The target was a DUF2188 domain-containing protein from an unclassified Mesorhizobium: MQRMAYVVMPDGSAWKVKCNGVDYPNYATQDEAVGAAVHAAFEAGKLGYDALVLVQDSEGRVQVEWSYGQKPKDLGADWRRRHAG

The starting nanobody, numbered sequentially like the target: DVQLVESGGGLVQPGGSLRLSCAYSGSISSIFYMDWYRQAPGKERELVAGILRGLRGEADSTNYADSVKGRFTISRDSAKNTVYLQMNSLKPEDTAVYYCNALARVRGRVRNYWGQGTQVTVSS

Predicted structure:
């Protein structure tokens, strides 16, 4: 439907945020990229999108780290239950 | 070790007020976002309020569930490493366990952290 997935990933010696195939300006640090991604996802969520942030580590692993409103049938609910314990 | 610790819950009459605190500690180098969720018995966990840190000295941005707008206020005090939820005009439907959540960098990794929860009961 109206999902906005913001993926923070390495880009050479810098970082970028990718959403729906579009790259957003390179960031000097992962923290700056994560901050920008959460900001964009927060604003998209306020507009009614299913917004989430995924973060890729240096080994290429990608995990959902944040979602607006954390809906039960979205990416985090079943995963979180299985990993909670 | 990283910890989020909620406090301030309790039993209160309808119309009353409570202030929840979420103190965070540990090797946290960055906080990107914090929020409060609640879960009533037999119901799904729901977002109550969130606070997004303003960048470069800008004001923080907040959001609220429709059911709490005008009654609840989220705020943070970075000097005390604490996020607050001020809950006014409490109603029986606000009865739930309230959980603090943070998106933070710890030991070089960005992760999502949850507190243990604090019970809020609104009853005559």
């Amino acid at each position: 439907m109206q999902r906005m997935a913001y993926v923070v990933m390495p880009d050479g010696s810098a970082w970028k945020v990718k959403c729906n195939g579009v790259d957003y300006p390179n960031y000097a640090t992962q923290d700056e990229a994560v901050g920008a991604a959460v900001h964009a996802a927060f604003e998209a969520g306020k507009l009614g999108y299913d917004a989430l942030v995924l973060v890729q580590d240096s080994e290429g692993r990608v995990q959902v780290e944040w979602s607006y409103g954390q809906k039960p049938k979205d990416l985090g609910a079943d995963w979180r239950r299985r990993h909670a314990g | 070790d990283v910890q989020l610790v909620e406090s301030g819950g309790g039993l209160v009459q309808p119309g009353g007020s409570l202030r929840l605190s979420c103190a965070y500690s540990g090797s946290i180098s960055s906080i990107f976002y914090m929020d409060w969720y609640r879960q009533a018995p037999g119901k799904e966990r729901e977002l109550v309020a969130g606070i997004l840190r303003g960048l470069r000295g800008e004001a923080d941005s907040t959001n609220y569930a429709d059911s709490v707008k005008g009654r609840f206020t989220i705020s943070r005090d970075s000097a005390k490493n604490t996020v607050y939820l001020q809950m006014n005009s409490l109603k029986p439907e606000d009865t739930a366990v309230y959980y603090c959540n943070a998106l933070a960098r710890v030991r070089g990794r960005v992760r999502n952290y949850w507190g243990q929860g604090t019970q809020v009961t609104v009853s005559s």

All structures and binding outcomes here were predicted by computer, not measured.

Per the model, binding after Phe32Lys+Asn112Tyr fell far below that of the starting design. Binder Phe32 had rested against target Asp31, Val34 and Gly35, while binder Asn112 had hydrogen-bonded to the target's Glu65 backbone. The mutant could not be placed reliably, and the two effects could not be separated.

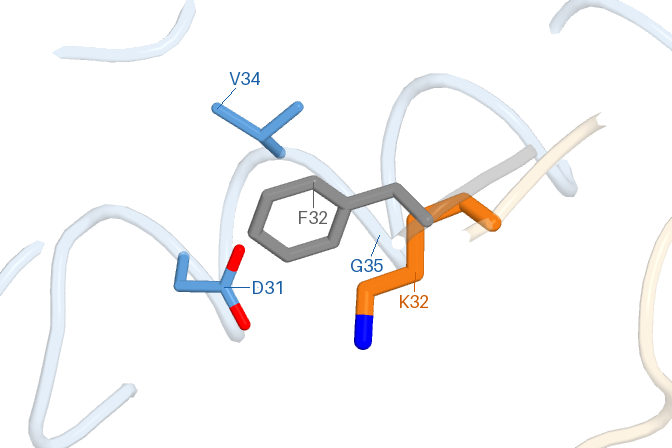
Phe32Lys near target Asp31, Val34 and Gly35, with the old side chain gray, the new one orange and target residues blue. Each close-up shows one of several predicted models, with close polar atoms joined by dashes; a bond that most other predictions lack is treated as absent in the text.

The bottom line on Leu52Val was improved predicted binding, making it the running best. Valine kept leucine's contacts with target His39 and Phe42 but gave up Val38. Binder Ser61 and the Thr62 backbone gained hydrogen bonds to target Lys46, so the shorter side chain may have let this region settle closer.

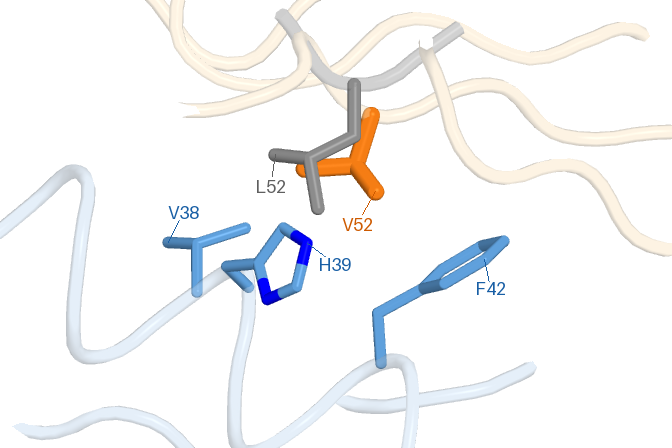
Leu52Val with target Val38, His39 and Phe42.

With Phe32Leu in place, the modelled binder appeared to underperform the running best. Leucine touched target Val34 and Val38 but left Asp31 and Gly35, and binder Ser30 lost its hydrogen bond to target Asp31. A flat ring probably covered the helix surface around the glycine better.

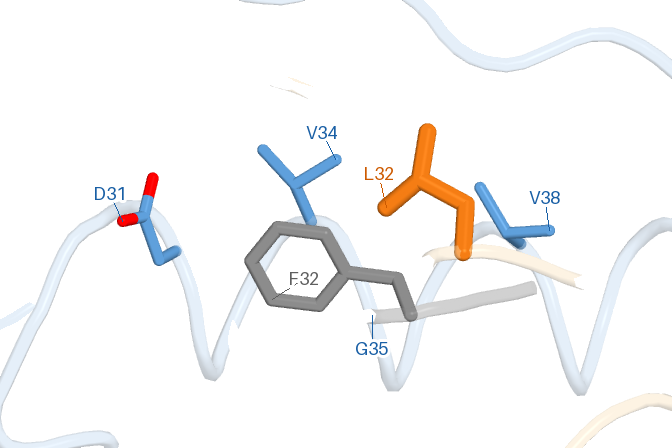
Phe32Leu with target Asp31, Val34, Gly35 and Val38.

In summary, Val110Ile was a predicted improvement and was carried forward. Valine had only grazed target Val34 and Glu65, whereas isoleucine packed against both, its extra carbon plausibly filling a gap. The pose shifted, bringing binder Asn101 onto target Pro72.

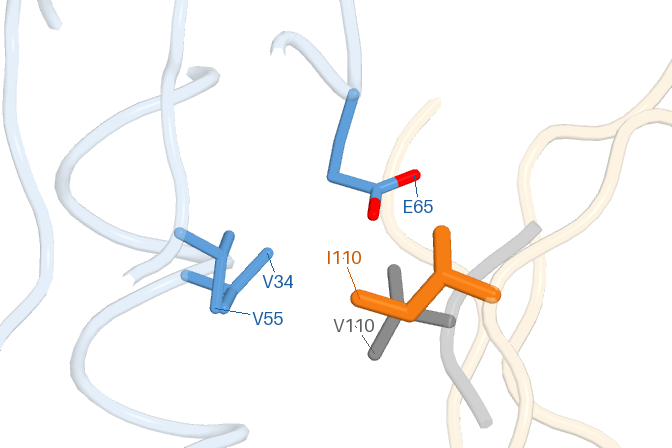
Val110Ile with target Val34, Val55 and Glu65.

The Val52Met mutant was predicted to bind far less avidly than the running best. Methionine added target Val38 to valine's His39 and Phe42 contacts, but the binder moved and its Thr62 lost the backbone hydrogen bond to target Lys46. The longer chain may have wedged the surfaces apart.

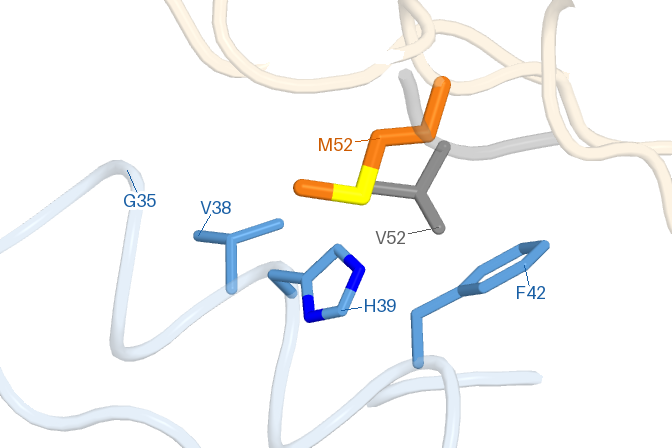
Val52Met with target Gly35, Val38, His39 and Phe42.

Gly50Val was expected to leave the binder less able to bind. Valine pressed on target Phe42, which glycine had hardly reached, while binder Tyr33 lost its contact with that ring. The added bulk perhaps displaced a more useful aromatic partner.

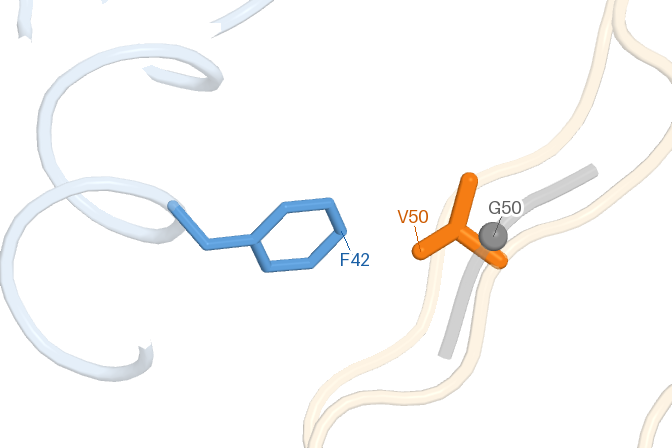
Gly50Val with target Phe42.

Per the model, binding after Arg105Lys moved neither up nor down appreciably, and arginine stayed. Despite a shifted pose, lysine reproduced the hydrogen bond to target Gln30 and the salt bridge with target Asp31, suggesting that either long, positive side chain could serve.

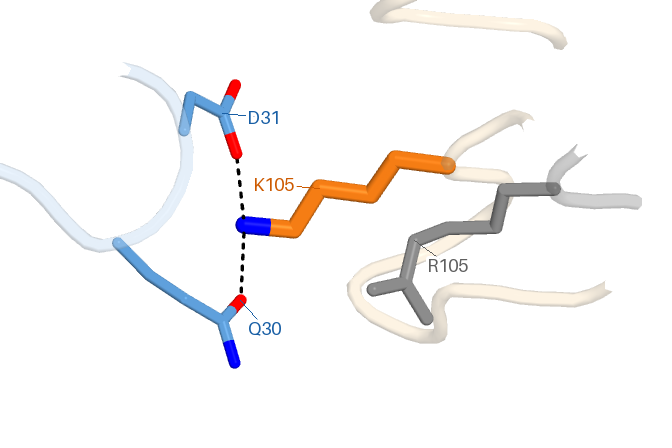
Arg105Lys with target Gln30 and Asp31.

For Arg105Pro+Asn112Ser, the bottom line was poorer predicted binding. Proline lay against target Asp31 and Val34 but could offer neither arginine's hydrogen bond nor its salt bridge. Serine only brushed target Pro72, where asparagine had packed. Either loss could have contributed.

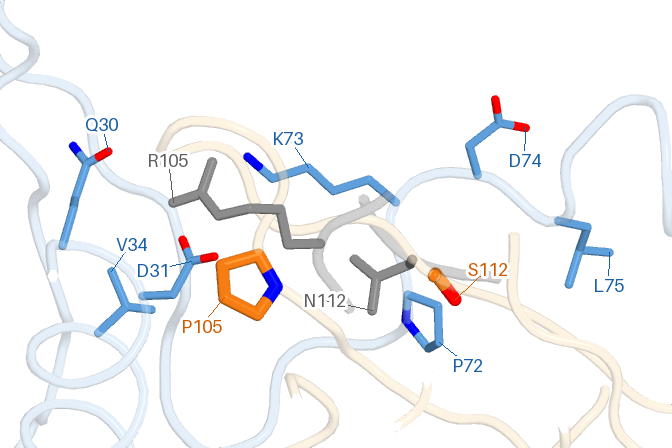
Arg105Pro+Asn112Ser with target residues including Gln30, Asp31, Val34 and Pro72.

Carrying Arg53His+Arg105His, the binder appeared in the prediction to fall short of the running best. Binder position 53 remained marginal to target His39. Binder His105 hydrogen-bonded to target Asp31 but lacked the salt bridge and the bond to target Gln30, making this shorter, mostly neutral side chain the likelier cause.

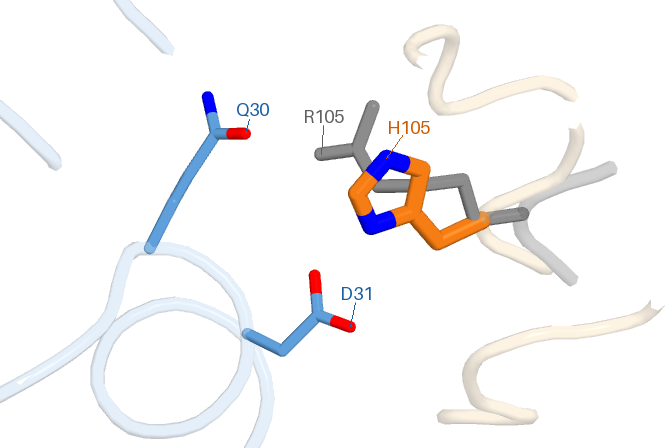
Arg105His with target Gln30 and Asp31.

Arg105Gln amounted to a large predicted setback. In a shifted pose, glutamine abandoned target Gln30 and Asp31 and hydrogen-bonded to the target's Gly60 backbone. Set beside the lysine result, this suggested that polarity without positive charge was insufficient here.

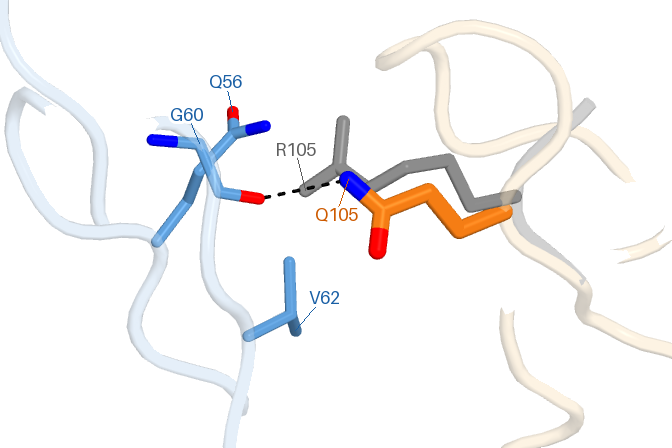
Arg105Gln with target Gln56, Gly60 and Val62, the old binder laid onto the new pose.

The Phe32Lys mutant was expected to bind much less avidly than the running best. No reliable pose emerged, this time with binder Asn112 untouched. Although target Asp31 offered an opposite charge, lysine was presumably a poor replacement for a ring covering target Val34 and Gly35.

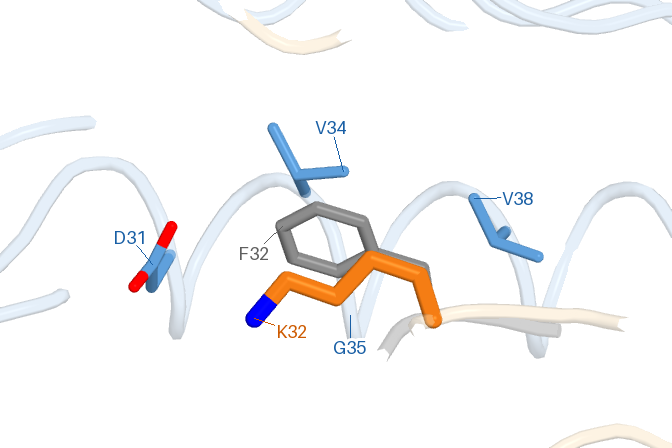
Phe32Lys with target Asp31, Val34, Gly35 and Val38.

Ser30Phe was predicted to leave the binder less able to hold the target. Serine had hydrogen-bonded to target Asp31, while phenylalanine scarcely reached it and the pose shifted. A bulky nonpolar ring probably had little to offer that carboxylate.

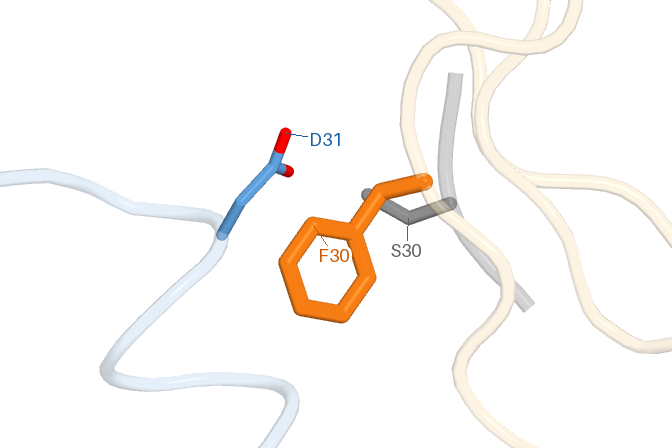
Ser30Phe with target Asp31.

Modelled binding after Phe32Leu+Leu55Pro moved downward relative to the running best. Binder Leu32 kept target Asp31 and Val34 but again missed Gly35, and binder position 55 traded packing against target His39 for a faint touch on Glu32. Phe32Leu had already fared poorly alone, so proline's share was unclear.

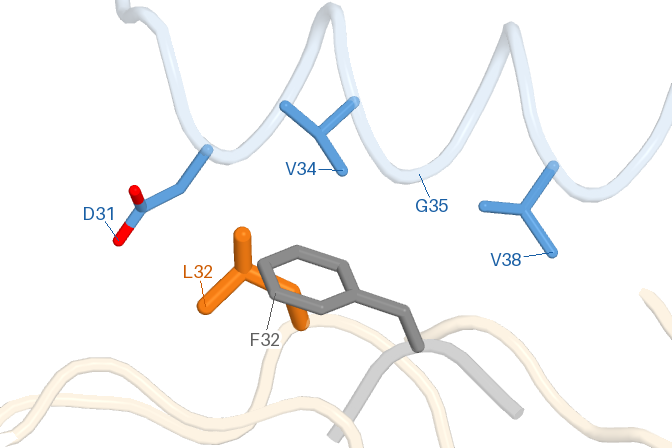
Phe32Leu with target Asp31, Val34, Gly35 and Val38.

The verdict on Arg111Ile+Asn112Asp was poorer computed binding. Isoleucine lost arginine's contact with target Leu75, while aspartate stayed on target Pro72 and added a hydrogen bond to the Lys73 backbone. Distant losses may have outweighed that gain, as binder Ser30 left target Asp31 and binder Phe32 left target Val34.

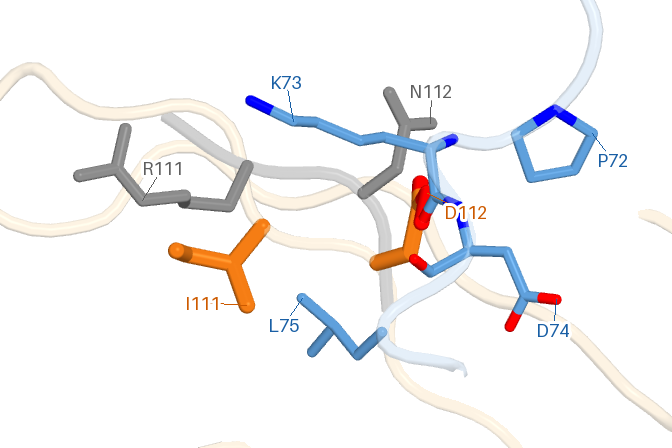
Arg111Ile+Asn112Asp with target Pro72, Lys73, Asp74 and Leu75.

With Leu55Arg+Arg105Leu in place, the modelled binder appeared to trail the running best by a wide margin. The old residues had engaged target His39, Gln30 and Asp31, but the mutant had no trustworthy pose to inspect. Losing the charge at binder position 105 was a plausible cause, though not an isolated one.

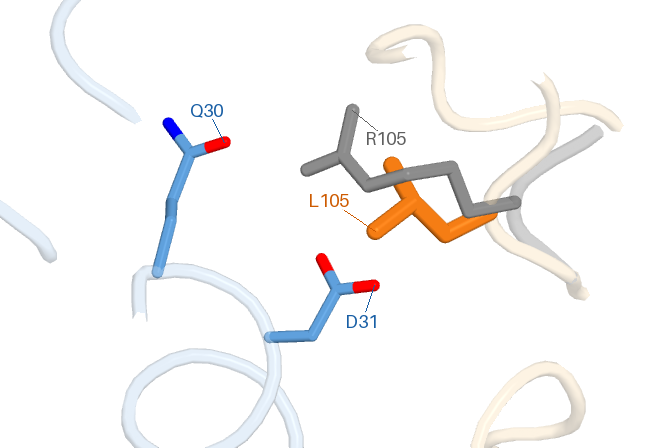
Arg105Leu with target Gln30 and Asp31, the mutant laid onto the earlier design's pose.

In sum, the reversion Val52Leu was a major predicted setback. Leucine touched target His39 and Phe42 just as valine had, so those contacts did not explain it. However, the pose shifted and binder Ser61 lost a hydrogen bond to target Glu43, again suggesting that extra length disturbed the neighbouring fit.

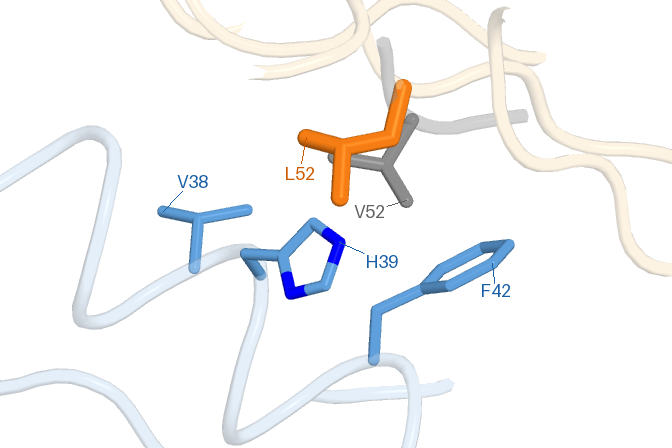
Val52Leu with target Val38, His39 and Phe42.

The Tyr33Thr+Asn112His mutant was predicted to bind about as well as the running best and was not kept. Threonine retained target Trp66 but lost Phe42, and histidine took asparagine's place against target Pro72. Both positions seemed tolerant, at least in this combination.

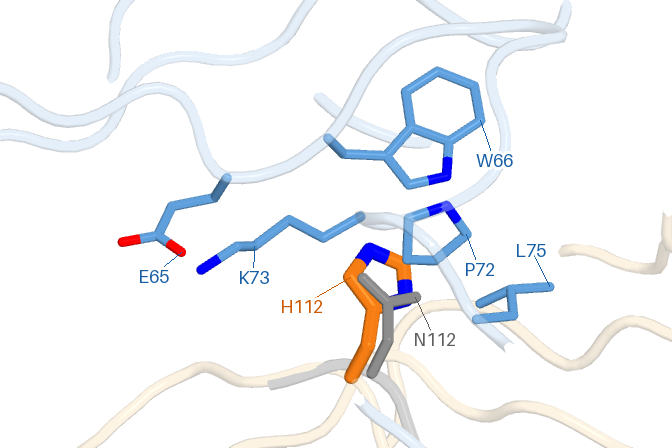
Asn112His with target Glu65, Trp66, Pro72, Lys73 and Leu75.

Ser30Asp+Asn101Met was expected to leave the binder about as able to bind, so the running best stood. Aspartate replaced serine's hydrogen bond with a like charge beside target Asp31, while methionine exchanged target Pro72 for Lys71 and Leu75. New packing may have offset repulsion, but neither substitution was tested alone.

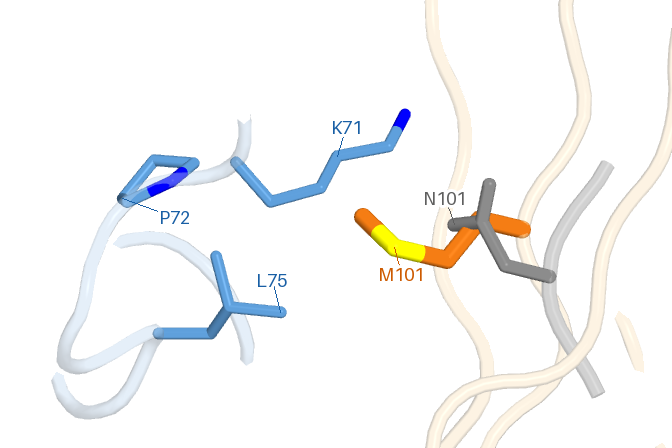
Asn101Met with target Lys71, Pro72 and Leu75.

Per the model, binding after Phe32Tyr+Tyr113Phe moved upward, and both substitutions were kept. Binder Tyr32 preserved the ring's contacts, reached target Val38 and added a hydrogen bond to target Asp31. Binder position 113 lost its contact with target Leu75, while binder Tyr37 and Trp114 gained contacts with target Lys71. The new hydroxyl offered an attractive explanation, but the credit belonged to the pair.

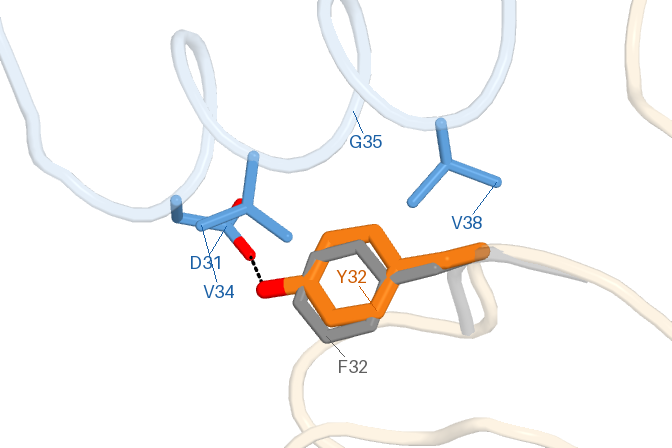
Phe32Tyr with target Asp31, Val34, Gly35 and Val38.

The overall best design carried Phe32Tyr+Leu52Val+Val110Ile+Tyr113Phe and was predicted to bind far better than the start, with a confidently modelled interface: DVQLVESGGGLVQPGGSLRLSCAYSGSISSIYYMDWYRQAPGKERELVAGIVRGLRGEADSTNYADSVKGRFTISRDSAKNTVYLQMNSLKPEDTAVYYCNALARVRGRIRNFWGQGTQVTVSS

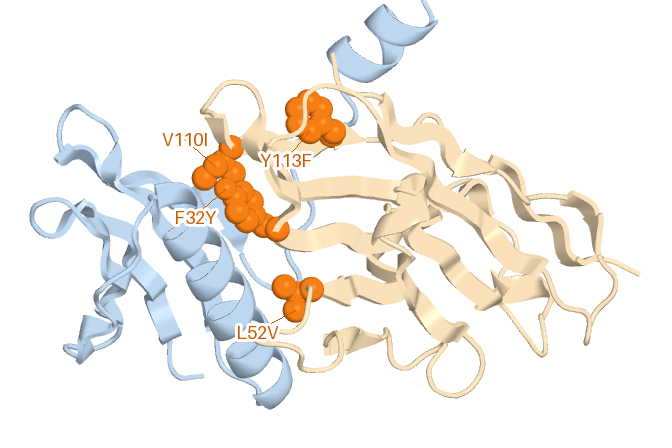
The final complex, with the target pale blue, the binder pale orange and the side chains that differ from the start as orange spheres.

Along the target helix bearing Gln30, Asp31, Val34 and Gly35, the predictions favored an aromatic ring at binder position 32, arginine or lysine at 105, and isoleucine over valine at 110. Near target His39 and Phe42 they favored small binder residues, valine at 52 and glycine at 50, with binder Ser61 and Thr62 hydrogen-bonding to target Lys46. The binder's framework also carried part of the final interface, with Asn63 at target Tyr68 and with Tyr37 and Trp114 at target Lys71 and Pro72, although these positions were never varied.

The predictions disfavored leucine or lysine at binder position 32, longer side chains at 52, added bulk at 50, phenylalanine at 30 and loss of positive charge at 105. An extra contact was not enough by itself: several substitutions that made one also disturbed contacts elsewhere and lowered predicted binding.